Designing an antibody against a TFIIB-type zinc ribbon-containing protein

This site asks a binder to solve two chemical problems at once: supplying hydrogen-bond partners to a loop, and covering nonpolar side chains on helices that also carry charges. The target is a TFIIB-type zinc ribbon-containing protein from the Terrabacteria group, possibly a single domain of it, and the binder is an antibody Fv.

Target: MGNITLSFTVQGDSEGYVTFECPYCGSEFKLQAGEVQSDEEPVLELFCPYCGLAKEKSAFWSKDVRDKARALAENYMIEELNKAFGKMARSINRQKSIIKMTYKPLKKVYVKELKNADTAETEFQCTCCNRRVKALYCAGASKIFCPYCGVDL

Starting design: VH: QVQLVQSGAEVKKPGSSVKVSCKASGGSLSPLSVSWVRQAPGQGLEWMGWILAMVDLANYAQKFQGRVIITADESSNTAYMELNSLKSEDTAVYYCAKARGHPNYIIIGPPEDGFNIWGQGTMVTVSS VL: DIVLTQTPLSLPVSLGDQASISCRSSQSLLHSDGNTYLHWYLQKPGQSPKLLIYKVSNRASGVPDRFSGSGSGTDFTLKISRVEAEDLGVYFCSQLSADGIITFGAGTKLELK

The predicted pose of the binder on its target:
């Protein structure tokens, strides 16, 4: 809906949970948008709740979010190229020369809509930091780690 | 609270360049864009551009196109503004600014709700 | 770029007065999503700007309810119902355009008579 360049919203589910994806094991889990963006305790790294490995928070964007951001950035670049070549063609065509330039605009790429659905993951609340995570219980690992502080849940 | 902490004041000669840093603490630079805004002494606010760190893409005000380079490094949680070919009229306080995150969703992109987090400002003086 | 014209440039007041500051844009700020990304800031001497009002009429967190914003299209107003000493400083309007460009008005200095 929005028409602001490079702007989009990653909607939470009905409880405000947004999907993240581990860069190591590829498994999905959900975090509260307000808690992952909390001002009171900085969140610069996350732990995968399944494999326990840590990486900077930006590495945990889901593939779908990364693909949408890339498509929007690509469309921005295409628009800038179309403006630049359009300006160049007008300049050339005003000159006293036998050369005329016509530029066919580059087509923008498809921007896939983000999926946002409630799912049946189990909600855990960390006793150490009080933050919440939704993760698949018994997803082969038997233990769930807090994505914020790395402790067993 | 999220804070933006900028590098210290600089004195530069005409024709040189300056690079100002802006480090976020208590929060992340991404997913919201970081803007640079300057203010000459006794003058108003002038937006220079923003960086969307997630895709390493900057958008610049036309006045600064070709002279300013805005970058970000997510691993150090730091944004940078470099202004080249300095002139005396570039003497100003340079601010970085961003929006605060929303409690129920994540916005990626420019600050639709304005700038509610500002750095302390960096004075850049350009004199012979 | 969209030009924002603020009036007055200087507004002398007594404490307790009502104050009204105008911001006029060179073109409509109504976006296709139905939003208007017109914001108001206060800058006190020696400080960074502080967001007061976002999207025309929404008060930012911690902003007293004596501040209100209104307007549509090209004409916008910031009102202060009873000016206090802490309200003195320079007020700026700003806008975010569809192509991601931000511009500011020239500012209105609210000062004691």
């Amino acid at each position: 809906m929005g028409n602001i360049t490079l702007s989009f919203t990653v909607q939470g589910d009905s409880e405000g949970y947004v999907t993240f994806e581990c860069p190591y094991c590829g498994s999905e889990f959900k975090l509260q948008a307000g808690e992952v963006q909390s001002d009171e305790e900085p969140v610069l790294e996350l732990f995968c709740p399944y494999c326990g490995l840590a990486k900077e928070k930006s590495a945990f964007w889901s593939k779908d979010v990364r693909d949408k951001a890339r498509a929007l950035a690509e469309n921005y670049m295409i628009e800038e190229l179309n403006k630049a070549f359009g300006k160049m063609a007008r300049s050339i065509n005003r000159q006293k020369s036998i050369i005329k330039m016509t530029y066919k605009p580059l087509k923008k790429v498809y921007v896939k809509e983000l999926k946002n659905a409630d799912t049946a993951e189990t909600e855990f609340q960390c006793t150490c930091c009080n933050r919440r995570v939704k993760a698949l219980y018994c997803a082969g690992a038997s233990k769930i780690f807090c994505p914020y502080c790395g402790v067993d849940l | 609270q999220v804070q933006l902490v900028q590098s210290g004041a600089e004195v530069k000669k005409p024709g040189s360049s300056v690079k100002v840093s802006c480090k976020a603490s208590g929060g992340s630079l991404s997913p919201l864009s970081v803007s640079w805004v300057r203010q000459a002494p006794g003058q108003g606010l002038e937006w220079m551009g923003w960086i969307l760190a997630m895709v390493d893409l900057a958008n610049y005000a036309q006045k600064f196109q070709g002279r300013v380079i805005i970058t970000a490094d997510e691993s150090s949680n730091t944004a940078y503004m470099e202004l080249n070919s300095l002139k005396s009229e570039d003497t100003a306080v340079y601010y970085c600014a961003k929006a605060r995150g929303h409690p129920n969703y994540i916005i990626i992109g420019p600050p639709e709700d304005g700038f509610n987090i500002w750095g302390q400002g960096t004075m850049v003086t350009v004199s012979s | 770029d969209i030009v924002l014209t603020q009036t007055p440039l200087s507004l002398p007041v007594s404490l307790g007065d009502q104050a009204s500051i105008s911001c006029r844009s060179s073109q409509s700020l109504l976006h296709s999503d139905g939003n208007t990304y017109l914001h108001w800031y206060l800058q006190k001497p020696g400080q960074s700007p502080k967001l007061l009002i976002y999207k025309v009429s929404n008060r930012a967190s911690g902003v007293p309810d004596r501040f209100s914003g209104s307007g549509s299209g090209t004409d916008f107003t910031l009102k202060i119902s009873r000016v206090e000493a802490e309200d003195l400083g320079v007020y700026f309007c700003s806008q975010l355009s569809a192509d991601g460009i931000i511009t500011f008005g020239a500012g209105t200095k609210l000062e004691l008579k």

Numbering is sequential along each chain. Every structure and outcome here is computed, and none is measured in the laboratory. Initially, heavy-chain CDR-H3 runs along the target's N-terminal loop, CDR-H2 covers its helical face from Ala69 to Met77, and the light chain meets target Asn3 to Thr5. Each round is compared with the template, the best design so far.

Round 1. Light-chain A98Y, in CDR-L3, leaves predicted affinity about the same. Alanine hydrogen-bonds to target Thr5 through its backbone. Tyrosine keeps that bonding and also rests against target Asn3, with no evident benefit, so the template stays.

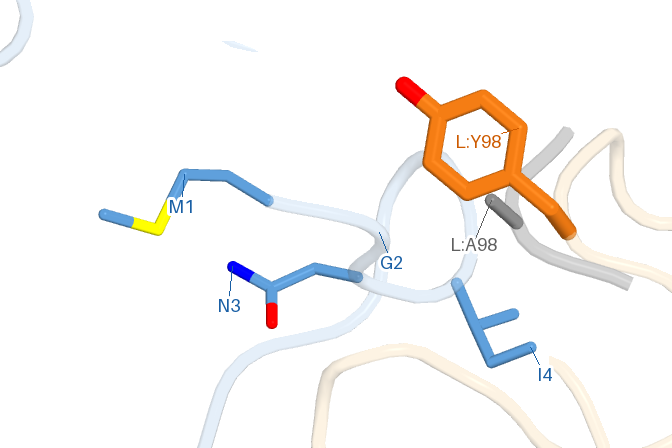
Light-chain A98Y near target Met1 to Ile4, with the old side chain gray, the new one orange and the target blue. In every panel, a dashed line is a polar contact in that particular model; some don't hold up in repeat predictions, and the text doesn't count them.

Round 2. With heavy-chain A58K in CDR-H2 and light-chain S32E in CDR-L1, predicted affinity falls. In the template, Ala58 grazes target Tyr76 and Ser32 hydrogen-bonds to target Asn3. Both small residues become long and charged, but the complex cannot be modelled reliably and neither swap can be singled out. Both are dropped.

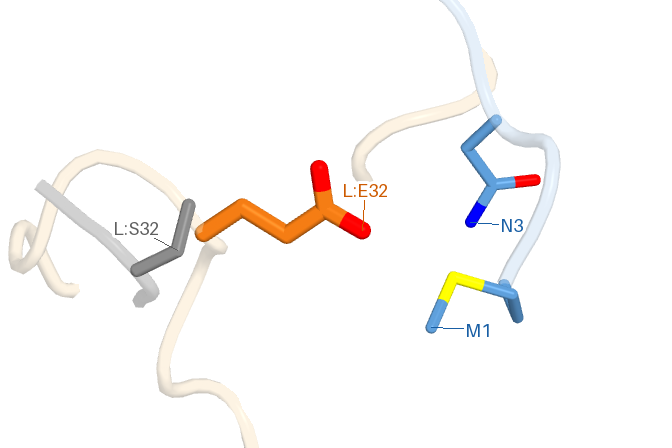
Light-chain S32E with target Met1 and Asn3.

Round 3. Light-chain A98W makes no real difference to predicted affinity. Tryptophan keeps the backbone-to-backbone bond with target Thr5, loses alanine's other bond to it, and leans on Asn3. This position seems to have room for a large ring but little use for one, and alanine stays.

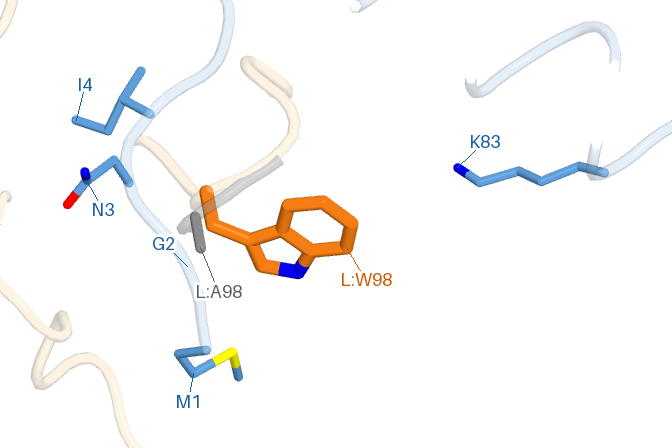
Light-chain A98W with target Met1 to Ile4 and Lys83.

Round 4. Light-chain D99T, in CDR-L3, lowers predicted affinity. Aspartate only brushes target Thr5, and threonine yields no dependable model of the complex. The lost negative charge may matter, but the contacts do not explain the result. Aspartate is retained.

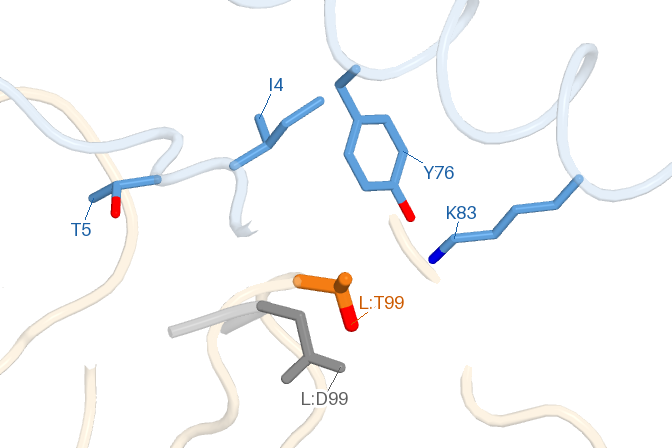
Light-chain D99T with target Ile4, Thr5, Tyr76 and Lys83.

Round 5. Heavy-chain Y105R and N116Q, both in CDR-H3, together raise predicted affinity. Arginine, like tyrosine, lies against target Thr9 and makes a backbone hydrogen bond to Gln37, while neither residue at 116 holds a lasting contact. Elsewhere, heavy-chain Ile106 reaches target Phe20, though heavy-chain Val2 leaves target Asp39 and heavy-chain Ile108 leaves target Val10. The loop may be seated better, but the credit cannot be divided. Both swaps enter the template.

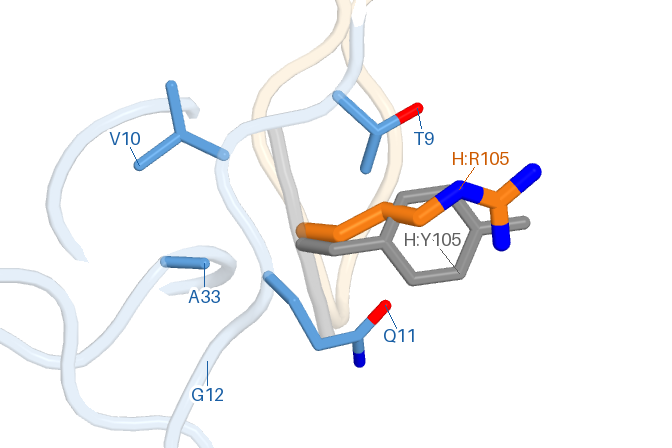
Heavy-chain Y105R with target Thr9 to Gly12 and Ala33.

Round 6. After light-chain S32R, predicted affinity holds steady. Serine now scarcely reaches target Asn3, whereas the longer arginine lies against it. As at light-chain position 98, extra contact with this polar residue seems to be worth little. The template is unchanged.

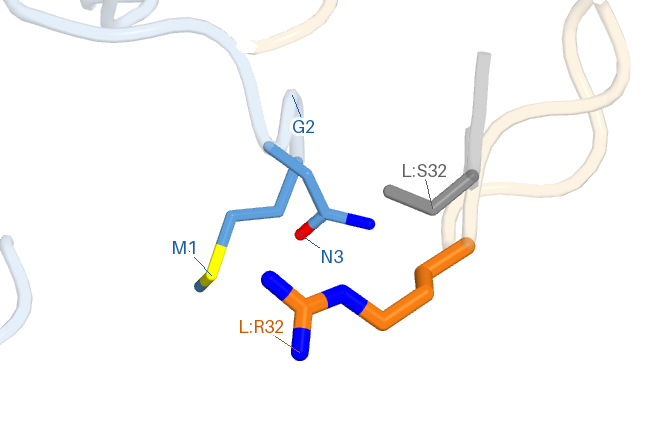
Light-chain S32R with target Met1 to Asn3.

Round 7. Heavy-chain E112Y, in CDR-H3, brings a fall in predicted affinity. Glutamate touches target Ile4 and hydrogen-bonds to Ser7, whereas tyrosine merely rests on Ser7. Light-chain Tyr37 and Ala98 also let go of target Ile4 and Thr5. Heavy-chain Ile106 gains target Val10, and light-chain Asp99 gains a backbone bond to target Tyr76 while nearing the like-charged Glu80. A carboxylate probably suits the serine hydroxyl better than a bulky ring does, and glutamate stays.

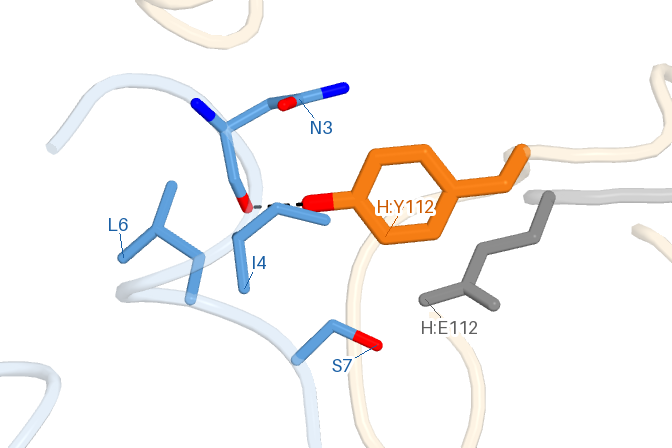
Heavy-chain E112Y with target Asn3, Ile4, Leu6 and Ser7.

Round 8. Heavy-chain I108L, in CDR-H3, makes predicted affinity fall sharply. Isoleucine pairs its backbone with target Phe8 and packs against that residue. Leucine pairs with target Leu6 instead and touches Leu6 and Ala69, while heavy-chain Ile106 loses target Phe20. The pairing has thus slipped by two residues. Isoleucine branches at its beta carbon, which favors an extended backbone and may keep the chains aligned. The swap is discarded.

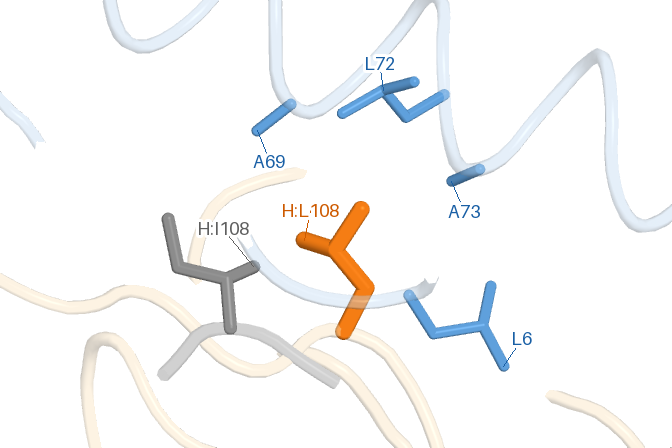
Heavy-chain I108L with target Leu6, Ala69, Leu72 and Ala73, the old binder laid onto the new pose.

Round 9. Predicted affinity barely moves with heavy-chain R105K. Lysine reproduces arginine's contact with target Thr9 and its backbone bond to Gln37. Either long, positive side chain appears to serve, and the template keeps arginine.

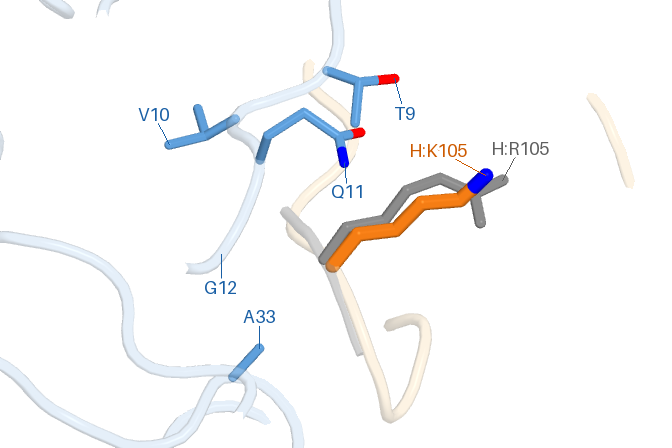
Heavy-chain R105K with target Thr9 to Gly12 and Ala33.

Round 10. With heavy-chain P110I, in CDR-H3, predicted affinity rises. Proline sits against target Ile4 and Ser7 but has no backbone NH to donate. Isoleucine bonds backbone to backbone with target Leu6 and packs on it, plausibly extending the strand-like pairing. In CDR-H2, Trp50 gains target Tyr76, and Met54 gains target Val65 and Arg66. Heavy-chain Pro103 loses its bond to target Gly34, and light-chain Ala98 loses its bonding to target Thr5, which is apparently dispensable here. Ile110 joins the template.

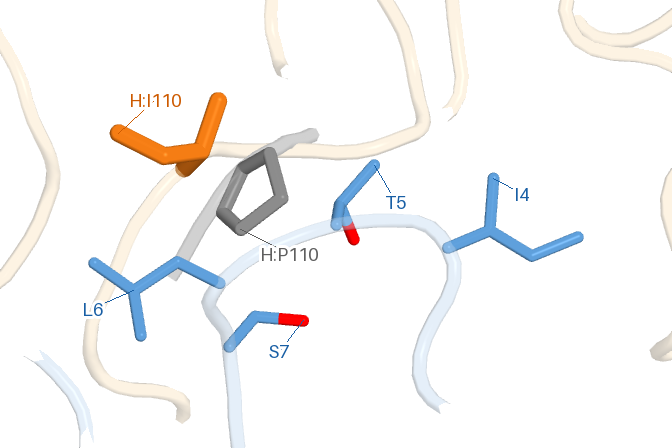
Heavy-chain P110I with target Ile4 to Ser7.

Round 11. Heavy-chain I110Y causes predicted affinity to fall. Tyrosine still touches target Leu6 but lacks the backbone bond. Heavy-chain Pro103 regains target Gly34, while heavy-chain Ile106 loses target Ala33. Since tyrosine also has a backbone NH, side-chain shape probably helps decide whether the pairing forms. Isoleucine remains.

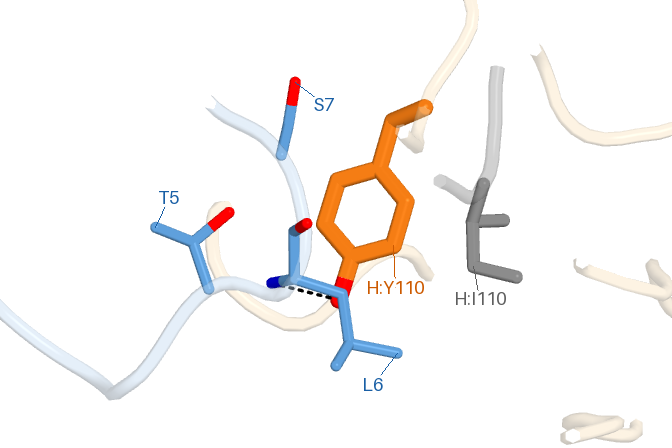
Heavy-chain I110Y with target Thr5 to Ser7.

Round 12. Light-chain A98G leaves predicted affinity essentially level. Alanine now lies against target Ile4, while glycine only skims Gly2 to Ile4. With both large rings and no side chain tolerated, this position appears to contribute little. The template keeps alanine.

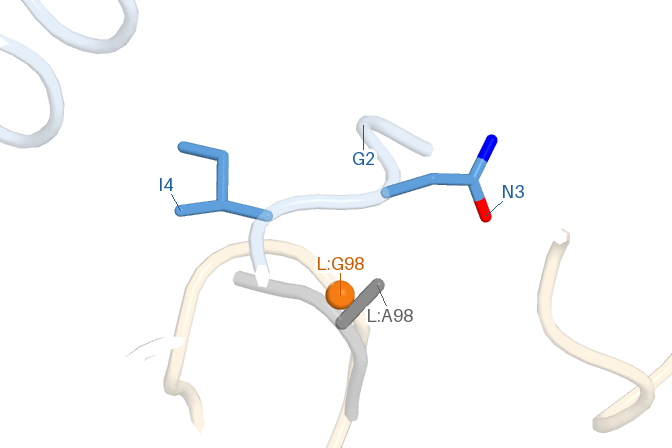
Light-chain A98G with target Gly2 to Ile4.

Round 13. Heavy-chain N59E, in CDR-H2, has little effect on predicted affinity. Both residues hydrogen-bond to target Tyr76 and pack against it. Glutamate also brings negative charge near target Glu80, which is either tolerated or offset. Asparagine is kept.

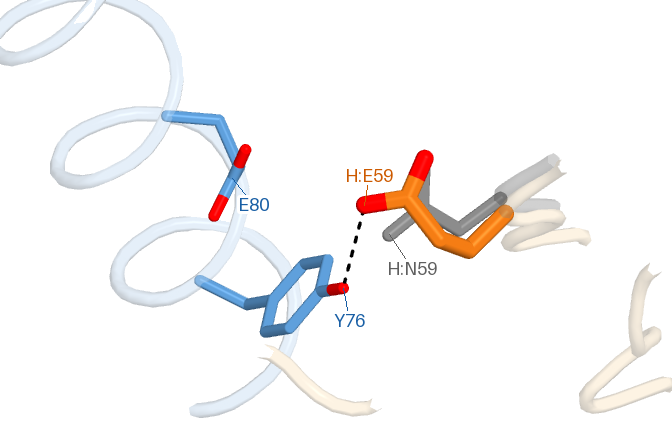
Heavy-chain N59E with target Tyr76 and Glu80.

Round 14. Heavy-chain G101D, in CDR-H3, produces a rise in predicted affinity. Glycine has no persistent target contact, whereas aspartate rests against target Gln37, and heavy-chain Arg105 gains a hydrogen bond to target Thr9. Replacing flexible glycine may steady the loop as well as add contact. This swap is carried forward.

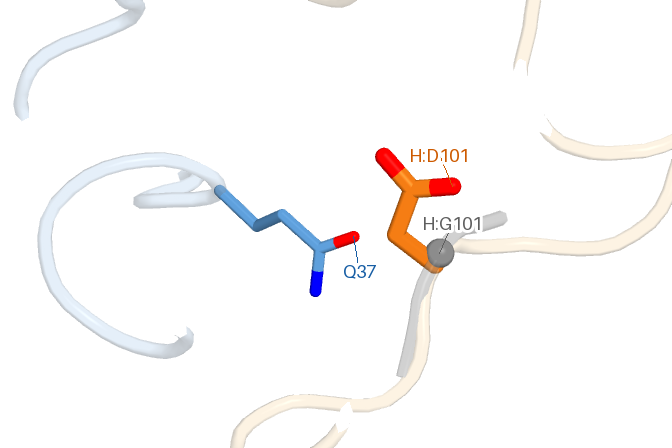
Heavy-chain G101D with target Gln37.

The best design overall carries heavy-chain G101D, Y105R, P110I and N116Q, with the light chain unchanged. Its predicted affinity is far above that of the start, although confidence in the modelled interface is only moderate.

Final design: VH: QVQLVQSGAEVKKPGSSVKVSCKASGGSLSPLSVSWVRQAPGQGLEWMGWILAMVDLANYAQKFQGRVIITADESSNTAYMELNSLKSEDTAVYYCAKARDHPNRIIIGIPEDGFQIWGQGTMVTVSS VL: DIVLTQTPLSLPVSLGDQASISCRSSQSLLHSDGNTYLHWYLQKPGQSPKLLIYKVSNRASGVPDRFSGSGSGTDFTLKISRVEAEDLGVYFCSQLSADGIITFGAGTKLELK

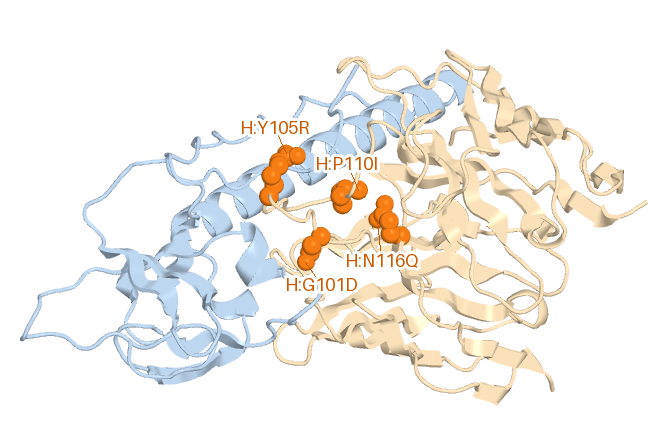
The final complex, with the target pale blue, the binder pale orange and the side chains that differ from the start as orange spheres.

The predictions favor an extended CDR-H3 in which heavy-chain Ile106, Ile108 and Ile110 pair their backbones with target Val10, Phe8 and Leu6 and supply branched, nonpolar side chains. Around this core, they favor heavy-chain aspartate at 101 beside target Gln37, arginine or lysine at 105 beside Thr9, and glutamate at 112 bonding to Ser7. Heavy-chain Trp50, Met54, Val55 and Leu57 cover nonpolar target surface, and heavy-chain Arg100 forms a salt bridge with target Asp39, though none of these is varied. Heavy-chain position 59 accepts asparagine or glutamate against target Tyr76. Light-chain Asp99, which ends in a salt bridge with target Lys83, is preferred to threonine, while added bulk near target Asn3 brings no predicted gain. The choices to avoid are heavy-chain leucine at 108, proline or tyrosine at 110, tyrosine at 112, and heavy-chain Lys58 combined with light-chain Glu32.